# Substitutions in a nanobody against ribonuclease VapC

Our target is ribonuclease VapC from Acidobacteriota: MILPDVNILLYAHDENSEFHAVASAWLKSVLSTEQVFFSWHTITGFLRIITNHRVSANPLTIVQAVEIVESWLEPDNSHLISLEKKNWPLFSAMLTDGQASGNLVMDAHLAAMAASSGAILASTDRDFLRFSGIKVINPIKDVN

Our starting nanobody, numbered sequentially along its chain, is: EVQLVESGGGLVQAGGSLRLSCVASGITIYSNIFAWYRQPPGNERDWVATILKGATFYADSVKGRFTVSRDNAKNTLYLQMNSLEPEDTATYYCWDLDDEIWGQGTLVTVSS

Here is the predicted structure of the unmutated complex.
Amino acid sequence: MILPDVNILLYAHDENSEFHAVASAWLKSVLSTEQVFFSWHTITGFLRIITNHRVSANPLTIVQAVEIVESWLEPDNSHLISLEKKNWPLFSAMLTDGQASGNLVMDAHLAAMAASSGAILASTDRDFLRFSGIKVINPIKDVN
Amino acid sequence: EVQLVESGGGLVQAGGSLRLSCVASGITIYSNIFAWYRQPPGNERDWVATILKGATFYADSVKGRFTVSRDNAKNTLYLQMNSLEPEDTATYYCWDLDDEIWGQGTLVTVSS
Repeated sequence: MILPDVNILLYAHDENSEFHAVASAWLKSVLSTEQVFFSWHTITGFLRIITNHRVSANPLTIVQAVEIVESWLEPDNSHLISLEKKNWPLFSAMLTDGQASGNLVMDAHLAAMAASSGAILASTDRDFLRFSGIKVINPIKDVN
Repeated sequence: EVQLVESGGGLVQAGGSLRLSCVASGITIYSNIFAWYRQPPGNERDWVATILKGATFYADSVKGRFTVSRDNAKNTLYLQMNSLEPEDTATYYCWDLDDEIWGQGTLVTVSS
């Protein structure tokens, strides 16, 4: 079970990135072989960023970006998940034990989603090392 | 309220190095996307680099010479500029995508 962070998804769809080939091949592989989980926050983050001309040299149109997200969600092994009120103790523990204030609160949220679903979190962000009880992989560095 | 304050600009010789800082005050929203832009004298602002959760993206003109990084605990964005050239002379701005705000800018002058 895999929970991709937005940064891997952006690399997989940014043809100008030096990591595009590795991230694209990895994402295609996990979508065909794994149970893959997406959060609403990750999907909306992807759509906002990949279509923004101020953060990319070659932004996608919203129609193109929607088609990409549809391709992620179409397979039966793809799941769209969120935290429920009953998960508040887990999320609050991620916040306090991980010392995740300010900008790190969203990382704690994603960590709590990984922990609650039992998924491996896939990210290039080293800040996830602060959270215990989750497994994190870096598809860019872990590819040899 | 969110405010961005750049610092670290100044006069430097060609081939030199400089590190810019951008301190964000206030509460930033969850995607934490920051960018550096630069405005050469008499020209429009040009995109330099973007950082998002450990992912970094660079304009071709600065790849291999500039490095963007951040310290999330301090709400601080950095731009390490190496092998500076006179063409790098500009006012450098940080941009917070989530709040759609600019800093006031910091001037970098590279002399030959």

Every structure and outcome here is predicted by computation, not measured.

## Step 1: Ile29→Gln

We begin in the binder's CDR1 with Ile29→Gln. The starting nanobody cannot be placed reliably on the target, so we have no contacts for Ile29.

With this substitution, predicted binding comes out stronger, and the variant becomes the parent sequence, the one we build on. Gln29 only grazes the target's Gly102 and Asn103, which does little to explain the gain.

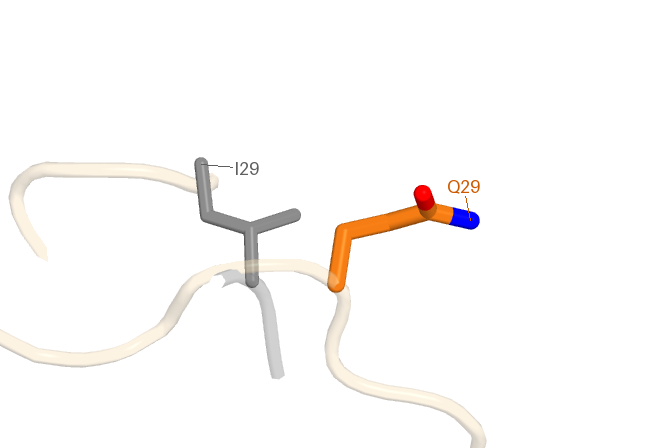
Ile29→Gln, with the old binder laid onto the new pose and no target residue near enough to draw; close-ups show old side chains in gray, new ones in orange and target residues in blue. Only one of the repeated predictions is pictured each time, with dashes for its possible hydrogen bonds; only those that persist from model to model count as bonds in the text.

## Step 2: Ser31→Gly and Leu52→Met

Next we pair Ser31→Gly in CDR1 with Leu52→Met in CDR2. Ser31 brushes the target's Asn103, while Leu52 rests against its Leu10 and Ile49.

With both, the modelled binder appears to bind more tightly, so we keep them. The new residues have the same partners, but binder Lys53 trades a salt bridge to target Asp5 for bridges to Asp125 and Asp127. Binder Tyr30 also reaches target Val105, while some other packing is lost. Better charge pairing may be the reason, though we cannot credit either substitution alone.

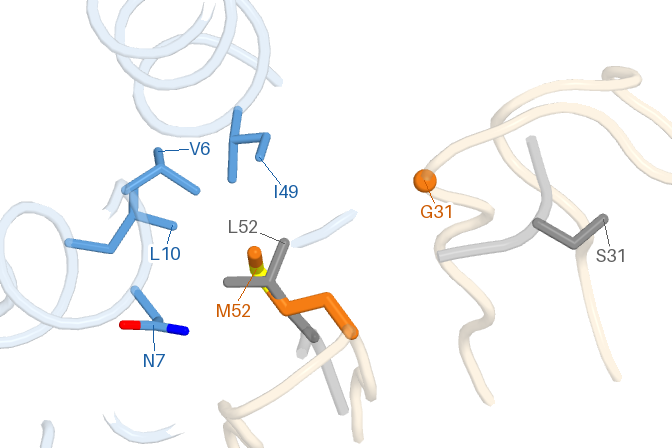
Leu52→Met and Ser31→Gly, with target Val6, Asn7, Leu10 and Ile49.

## Step 3: Thr56→Tyr and Leu97→Trp

Now take Thr56→Tyr in CDR2 and Leu97→Trp in CDR3. Thr56 makes a backbone hydrogen bond to target Tyr11, and Leu97 touches target Val55.

According to the structural model, the pair leaves binding about the same, and the parent sequence stands. Tyr56 adds contact with target Phe19, and Trp97 spreads across target Arg48, Ile49, Asn52 and Val55, but binder Tyr30 leaves target Val105. Gains and losses may cancel.

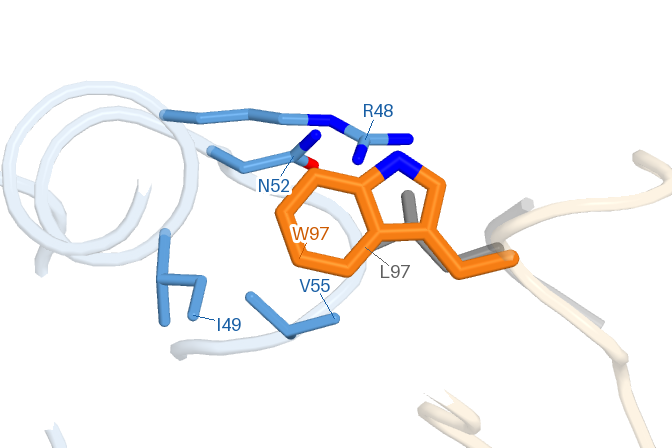
Leu97→Trp, with target Arg48, Ile49, Asn52 and Val55.

## Step 4: Thr50→Met

Thr50→Met replaces a CDR2 residue that lies against target Val55 and hydrogen-bonds to its backbone.

The prediction is that this makes the nanobody bind far worse, so we leave it out. No dependable pose emerges. Methionine lacks threonine's hydroxyl, which may matter in this particular parent sequence.

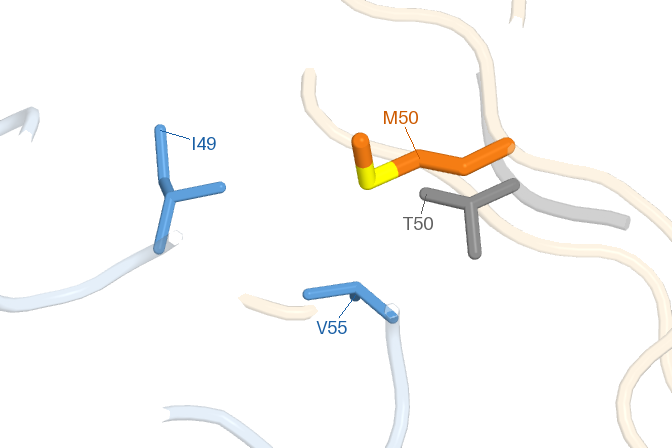
Thr50→Met, with target Ile49 and Val55.

## Step 5: Gln29→Val and Ala55→Gly

Here we combine Gln29→Val with Ala55→Gly. Gln29 skims target Asn103, and Ala55, in CDR2, sits against target Tyr11.

With these two, computed binding comes out far weaker than for the parent sequence, which we retain. The binder's placement becomes uncertain. Glycine removes a methyl group and may loosen the loop, but this step cannot separate the substitutions.

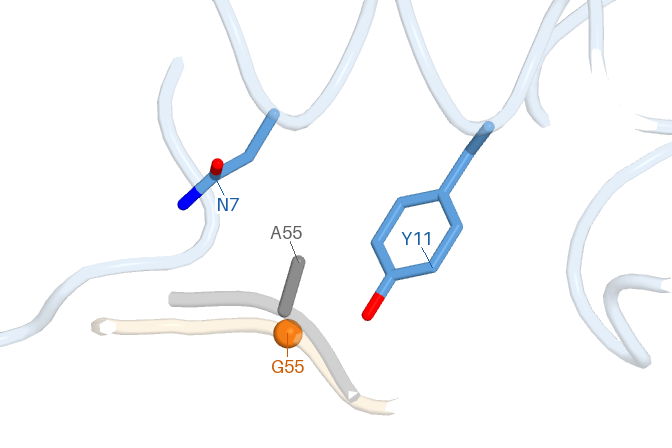
Ala55→Gly, with target Asn7 and Tyr11.

## Step 6: Ile33→Phe

Ile33→Phe enlarges a CDR1 side chain nestled against the target's Ile49 and Val55.

With phenylalanine, the binder is predicted to bind much less tightly, and Ile33 stays. The model finds no convincing arrangement, perhaps because a rigid ring is too bulky for this spot.

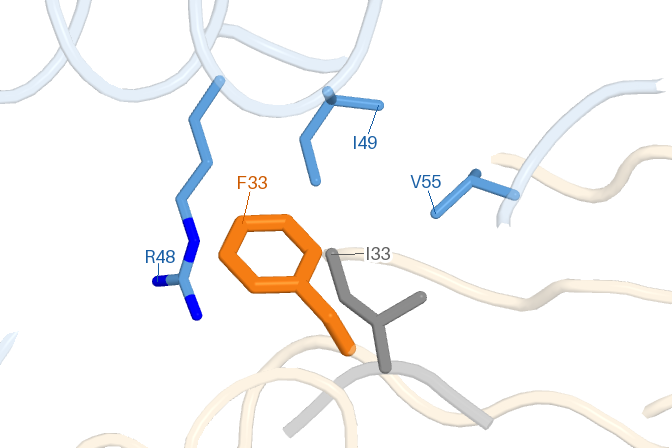
Ile33→Phe, with target Arg48, Ile49 and Val55.

## Step 7: Gln29→Val and Trp95→Asn

This time Gln29→Val comes with Trp95→Asn in CDR3. Gln29 has its faint contact with target Asn103, and Trp95 leans on target Arg54.

According to the model, the pair increases binding, and both are carried forward. Val29 has no lasting target contact, while Asn95 hydrogen-bonds to Arg54. Binder Tyr30 shifts from the target's Val105 and Met106 to its Leu104, gaining a hydrogen bond to Asp127 and a backbone hydrogen bond to Asn103. These polar contacts plausibly help, whichever substitution brings about the shift.

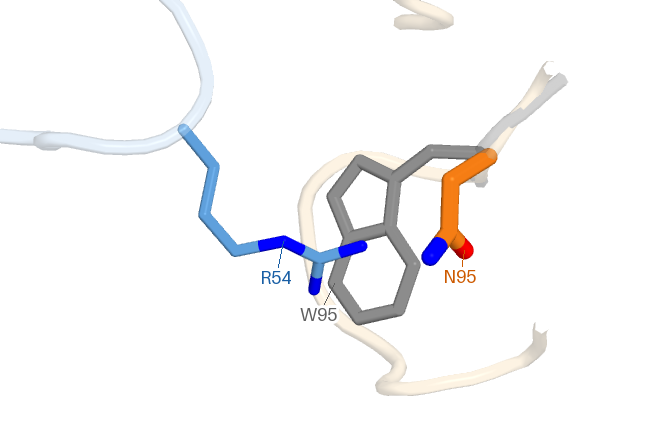
Trp95→Asn, with target Arg54.

## Step 8: Tyr30→Arg and Gly54→Thr

Consider Tyr30→Arg with Gly54→Thr. Tyr30 holds the contacts we just described, and Gly54, in CDR2, makes a backbone hydrogen bond to target Thr124.

Together they are expected to make the nanobody bind far worse, so neither is kept. There is no trustworthy pose to inspect. Arginine may fail to replace the aromatic ring, or threonine may strain a turn that needs glycine.

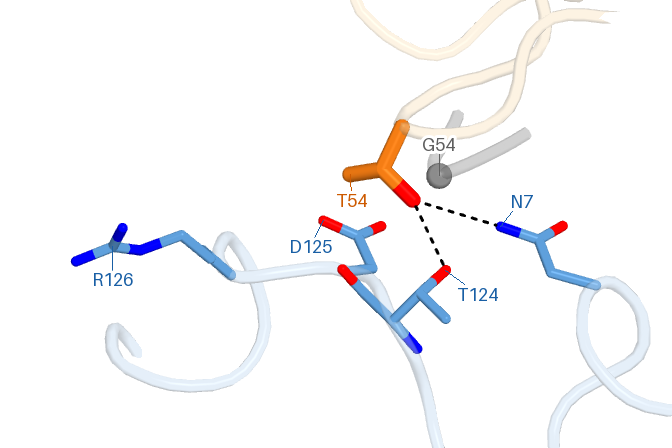
Gly54→Thr, with target Asn7, Thr124, Asp125 and Arg126.

## Step 9: Thr28→Leu and Lys53→Ile

We move to Thr28→Leu and Lys53→Ile. Thr28, in CDR1, hardly reaches target Asn103, while Lys53, in CDR2, forms salt bridges with target Asp107, Asp125 and Asp127.

With this pair, predicted binding comes out far weaker, and we discard it. Leu28 remains peripheral. Ile53 touches Asp125 and makes a backbone hydrogen bond to target Asn7, but the salt bridges are gone. Leaving that acidic cluster without a positive partner is the likely cost, though it is not tested alone.

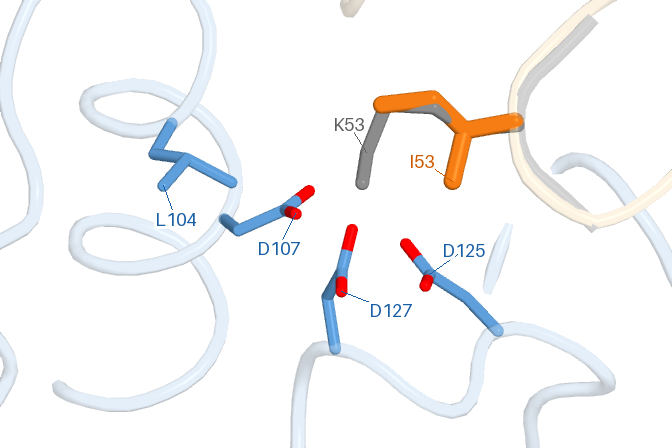
Lys53→Ile, with target Leu104, Asp107, Asp125 and Asp127.

## Step 10: Lys53→Arg

Lys53→Arg offers those same target aspartates a different positive group.

With arginine, the modelled binder appears to bind less tightly, so lysine stays. Arg53 bridges to Asp107 and Asp125 but misses Asp127, and binder Phe57 loses contact with target Asp14. Lysine's compact tip probably fits the cluster better than a broad guanidinium group.

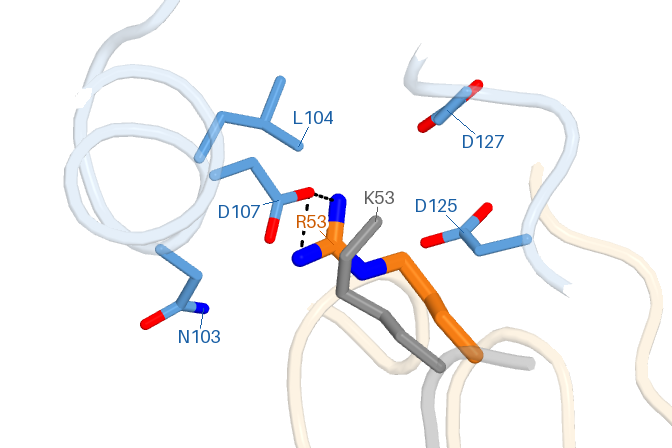
Lys53→Arg, with target Asp107, Asp125, Asp127 and their neighbours.

## Step 11: Asn95→Glu

Asn95→Glu puts a negative charge where the binder hydrogen-bonds to target Arg54.

According to the structural model, this decreases binding, and we keep Asn95. Glu95 does form a salt bridge with Arg54, but binder Asp96 and Leu97 lose their backbone hydrogen bonds to it, and Leu97 leaves target Asn52. The bridge seems to come at the expense of the loop's fit.

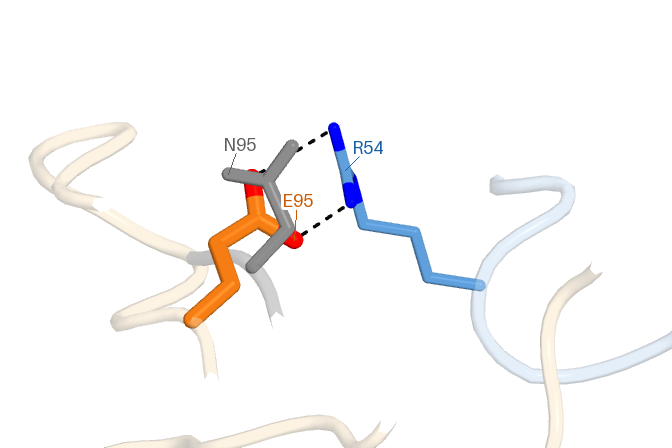
Asn95→Glu, with target Arg54.

## Step 12: Ile33→Pro and Asp98→Lys

Next come Ile33→Pro and Asp98→Lys. Ile33 contacts target Ile49, and Asp98, in CDR3, forms a salt bridge with target Arg48.

The computed verdict is that they make the nanobody bind far worse, and both are dropped. The pose is unresolved. Proline could distort the backbone, lysine could repel Arg48, and either might be enough.

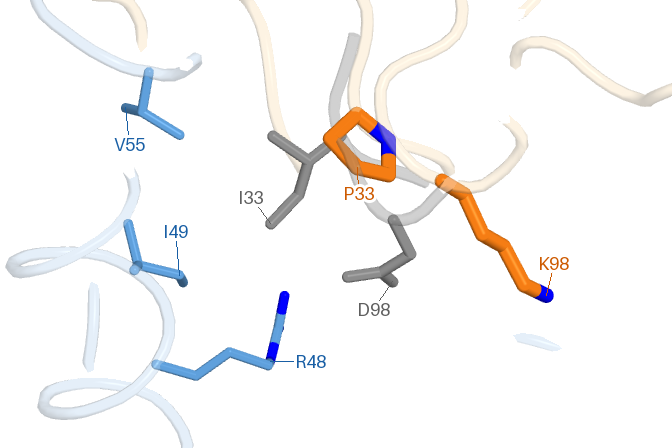
Ile33→Pro and Asp98→Lys, with target Arg48, Ile49 and Val55.

## Step 13: Thr50→Asp and Gly54→Ala

Within CDR2 we have Thr50→Asp and Gly54→Ala. Thr50 touches target Val55, and Gly54 has its backbone hydrogen bond to target Thr124.

With these, modelled binding comes out much weaker than for the parent sequence, which stands. We get no reliable placement. A charge beside hydrophobic Val55 may be costly, as may any side chain at binder position 54.

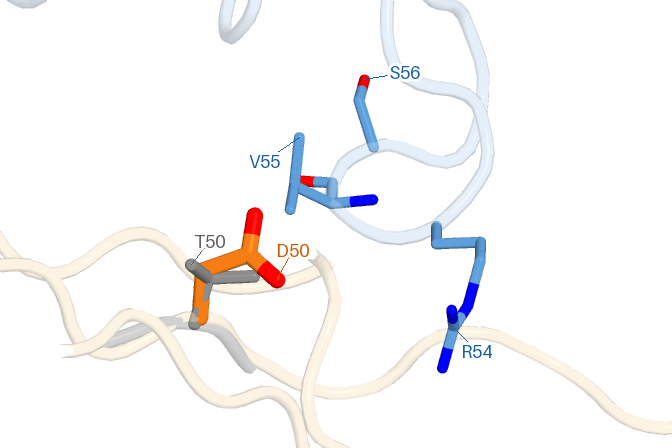
Thr50→Asp, with the variant laid onto the earlier design's pose beside target Arg54, Val55 and Ser56.

## Step 14: Thr50→Val and Ala55→Met

Thr50→Val and Ala55→Met change the binder residues that meet target Val55 and Tyr11, respectively.

With both, the binder is predicted to hold the target far less tightly, and we take neither. The model cannot settle on a complex. Methionine may crowd Tyr11, or valine may suit position 50 poorly; we cannot tell which.

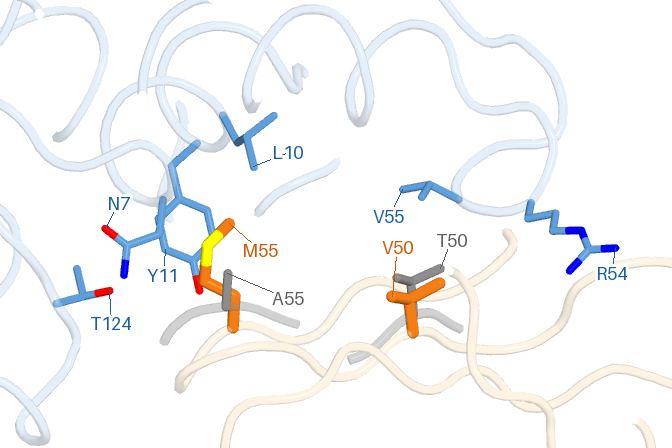
Ala55→Met and Thr50→Val, with target residues including Leu10, Tyr11, Arg54 and Val55.

## Step 15: Thr50→Met

Thr50→Met now appears in a parent sequence carrying Val29 and Asn95. Here Thr50 rests on target Val55 without its earlier hydrogen bond.

According to the model, the substitution increases binding, and we carry it forward. Met50 reaches both Ile49 and Val55 of the target, and binder Trp47, in the framework, gains contact with target Arg54. A flexible, nonpolar chain probably covers this hydrophobic patch more fully. Compare step 4: the same substitution now has the opposite outcome, perhaps because there is no longer a hydrogen bond to lose.

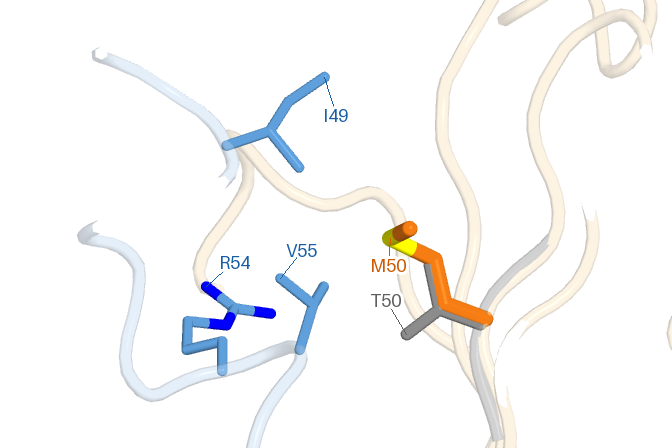
Thr50→Met, with target Ile49, Arg54 and Val55.

## Step 16: Leu97→Tyr

Leu97→Tyr alters a CDR3 residue lying against target Arg48 and Val55.

The prediction is that tyrosine makes the nanobody bind far worse, so Leu97 remains. Tyr97 keeps those partners and adds hydrogen bonds, including to target Asn52 and the Arg48 backbone. Yet binder Met50 and Met52 both lose target Ile49, and binder Glu100 loses its salt bridge to target Arg54. The ring may secure its own contacts by displacing more valuable ones.

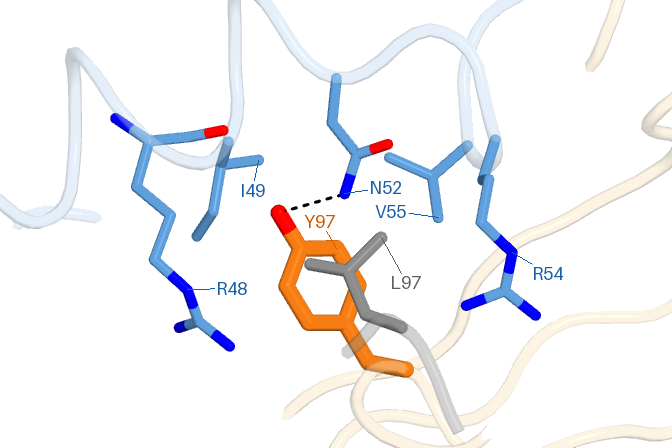
Leu97→Tyr, with target Arg48, Ile49, Asn52, Arg54 and Val55.

## Step 17: Lys53→His and Glu100→Tyr

Now we have Lys53→His with Glu100→Tyr. Lys53 engages the target's aspartate cluster and Asn7, while Glu100, in CDR3, pairs with target Arg54.

With these substitutions, predicted binding comes out far weaker, and the parent sequence is unchanged. No credible pose is found. Histidine is mostly neutral and tyrosine uncharged, so charge pairing probably suffers at both sites.

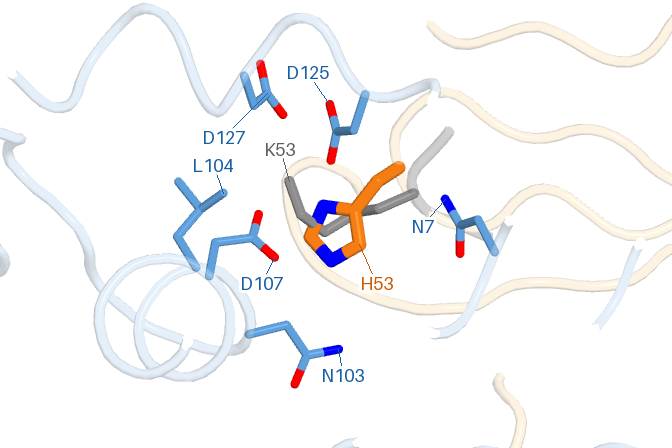
Lys53→His, with target residues including Asn7, Asp107, Asp125 and Asp127.

## Step 18: Tyr30→Trp and Leu97→Ile

Take Tyr30→Trp together with Leu97→Ile. Tyr30 contacts target Asn103, Leu104 and Asp127, and Leu97 contacts target Arg48 and Val55.

With the pair, the modelled binder appears to bind less tightly, and we set it aside. Trp30 keeps Leu104 and the hydrogen bond to Asp127 but loses the backbone bond to Asn103. Ile97 keeps Val55 and adds a backbone hydrogen bond to target Arg54, but leaves Arg48. Either loss could account for the decline.

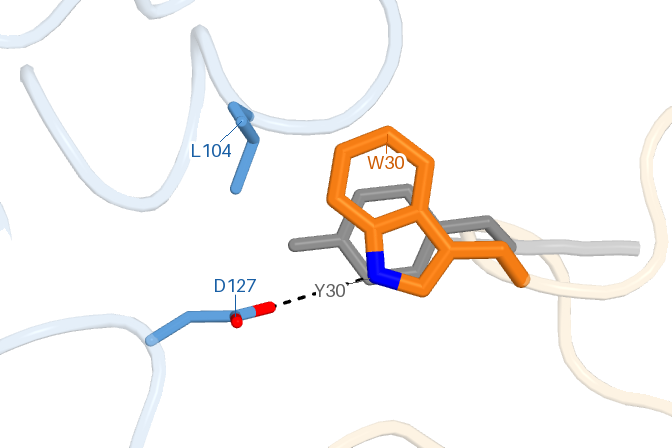
Tyr30→Trp, with target Leu104 and Asp127.

## What this target wants from a binder

The best design comes from step 15 and carries Ile29→Val, Ser31→Gly, Thr50→Met, Leu52→Met and Trp95→Asn. It is predicted to bind far better than the start, with moderate confidence in its interface.

Its sequence is: EVQLVESGGGLVQAGGSLRLSCVASGITVYGNIFAWYRQPPGNERDWVAMIMKGATFYADSVKGRFTVSRDNAKNTLYLQMNSLEPEDTATYYCNDLDDEIWGQGTLVTVSS

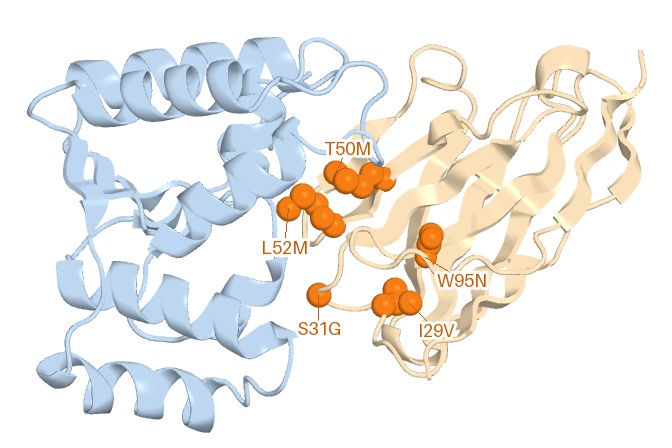
The whole final complex, with the target pale blue, the binder pale orange and side chains that differ from the start as orange spheres.

The predictions favor lysine at binder position 53, facing the target's Asp107, Asp125 and Asp127, with binder Tyr30 alongside. They favor aliphatic or methionine side chains at binder positions 33, 50, 52 and 97, covering the target's Leu10, Ile49 and Val55. Binder Gly54 and Ala55 stay small beside target Thr124 and Tyr11, and binder Phe57 lies against target Leu10 and Tyr11. In CDR3, acidic Asp98 and Glu100 meet target Arg48 and Arg54, while position 95 does better with neutral asparagine than with glutamate.

The predictions argue against aromatic rings at binder positions 33 and 97, which bring no gain, and against replacing Lys53, even with arginine. Enlarging Gly54 or removing the CDR3 acids also looks unfavorable, though we see those changes only in pairs. Above all, the predictions favor side chains that add contact without disturbing the rest of the interface, and position 50 shows that this can depend on the surrounding sequence.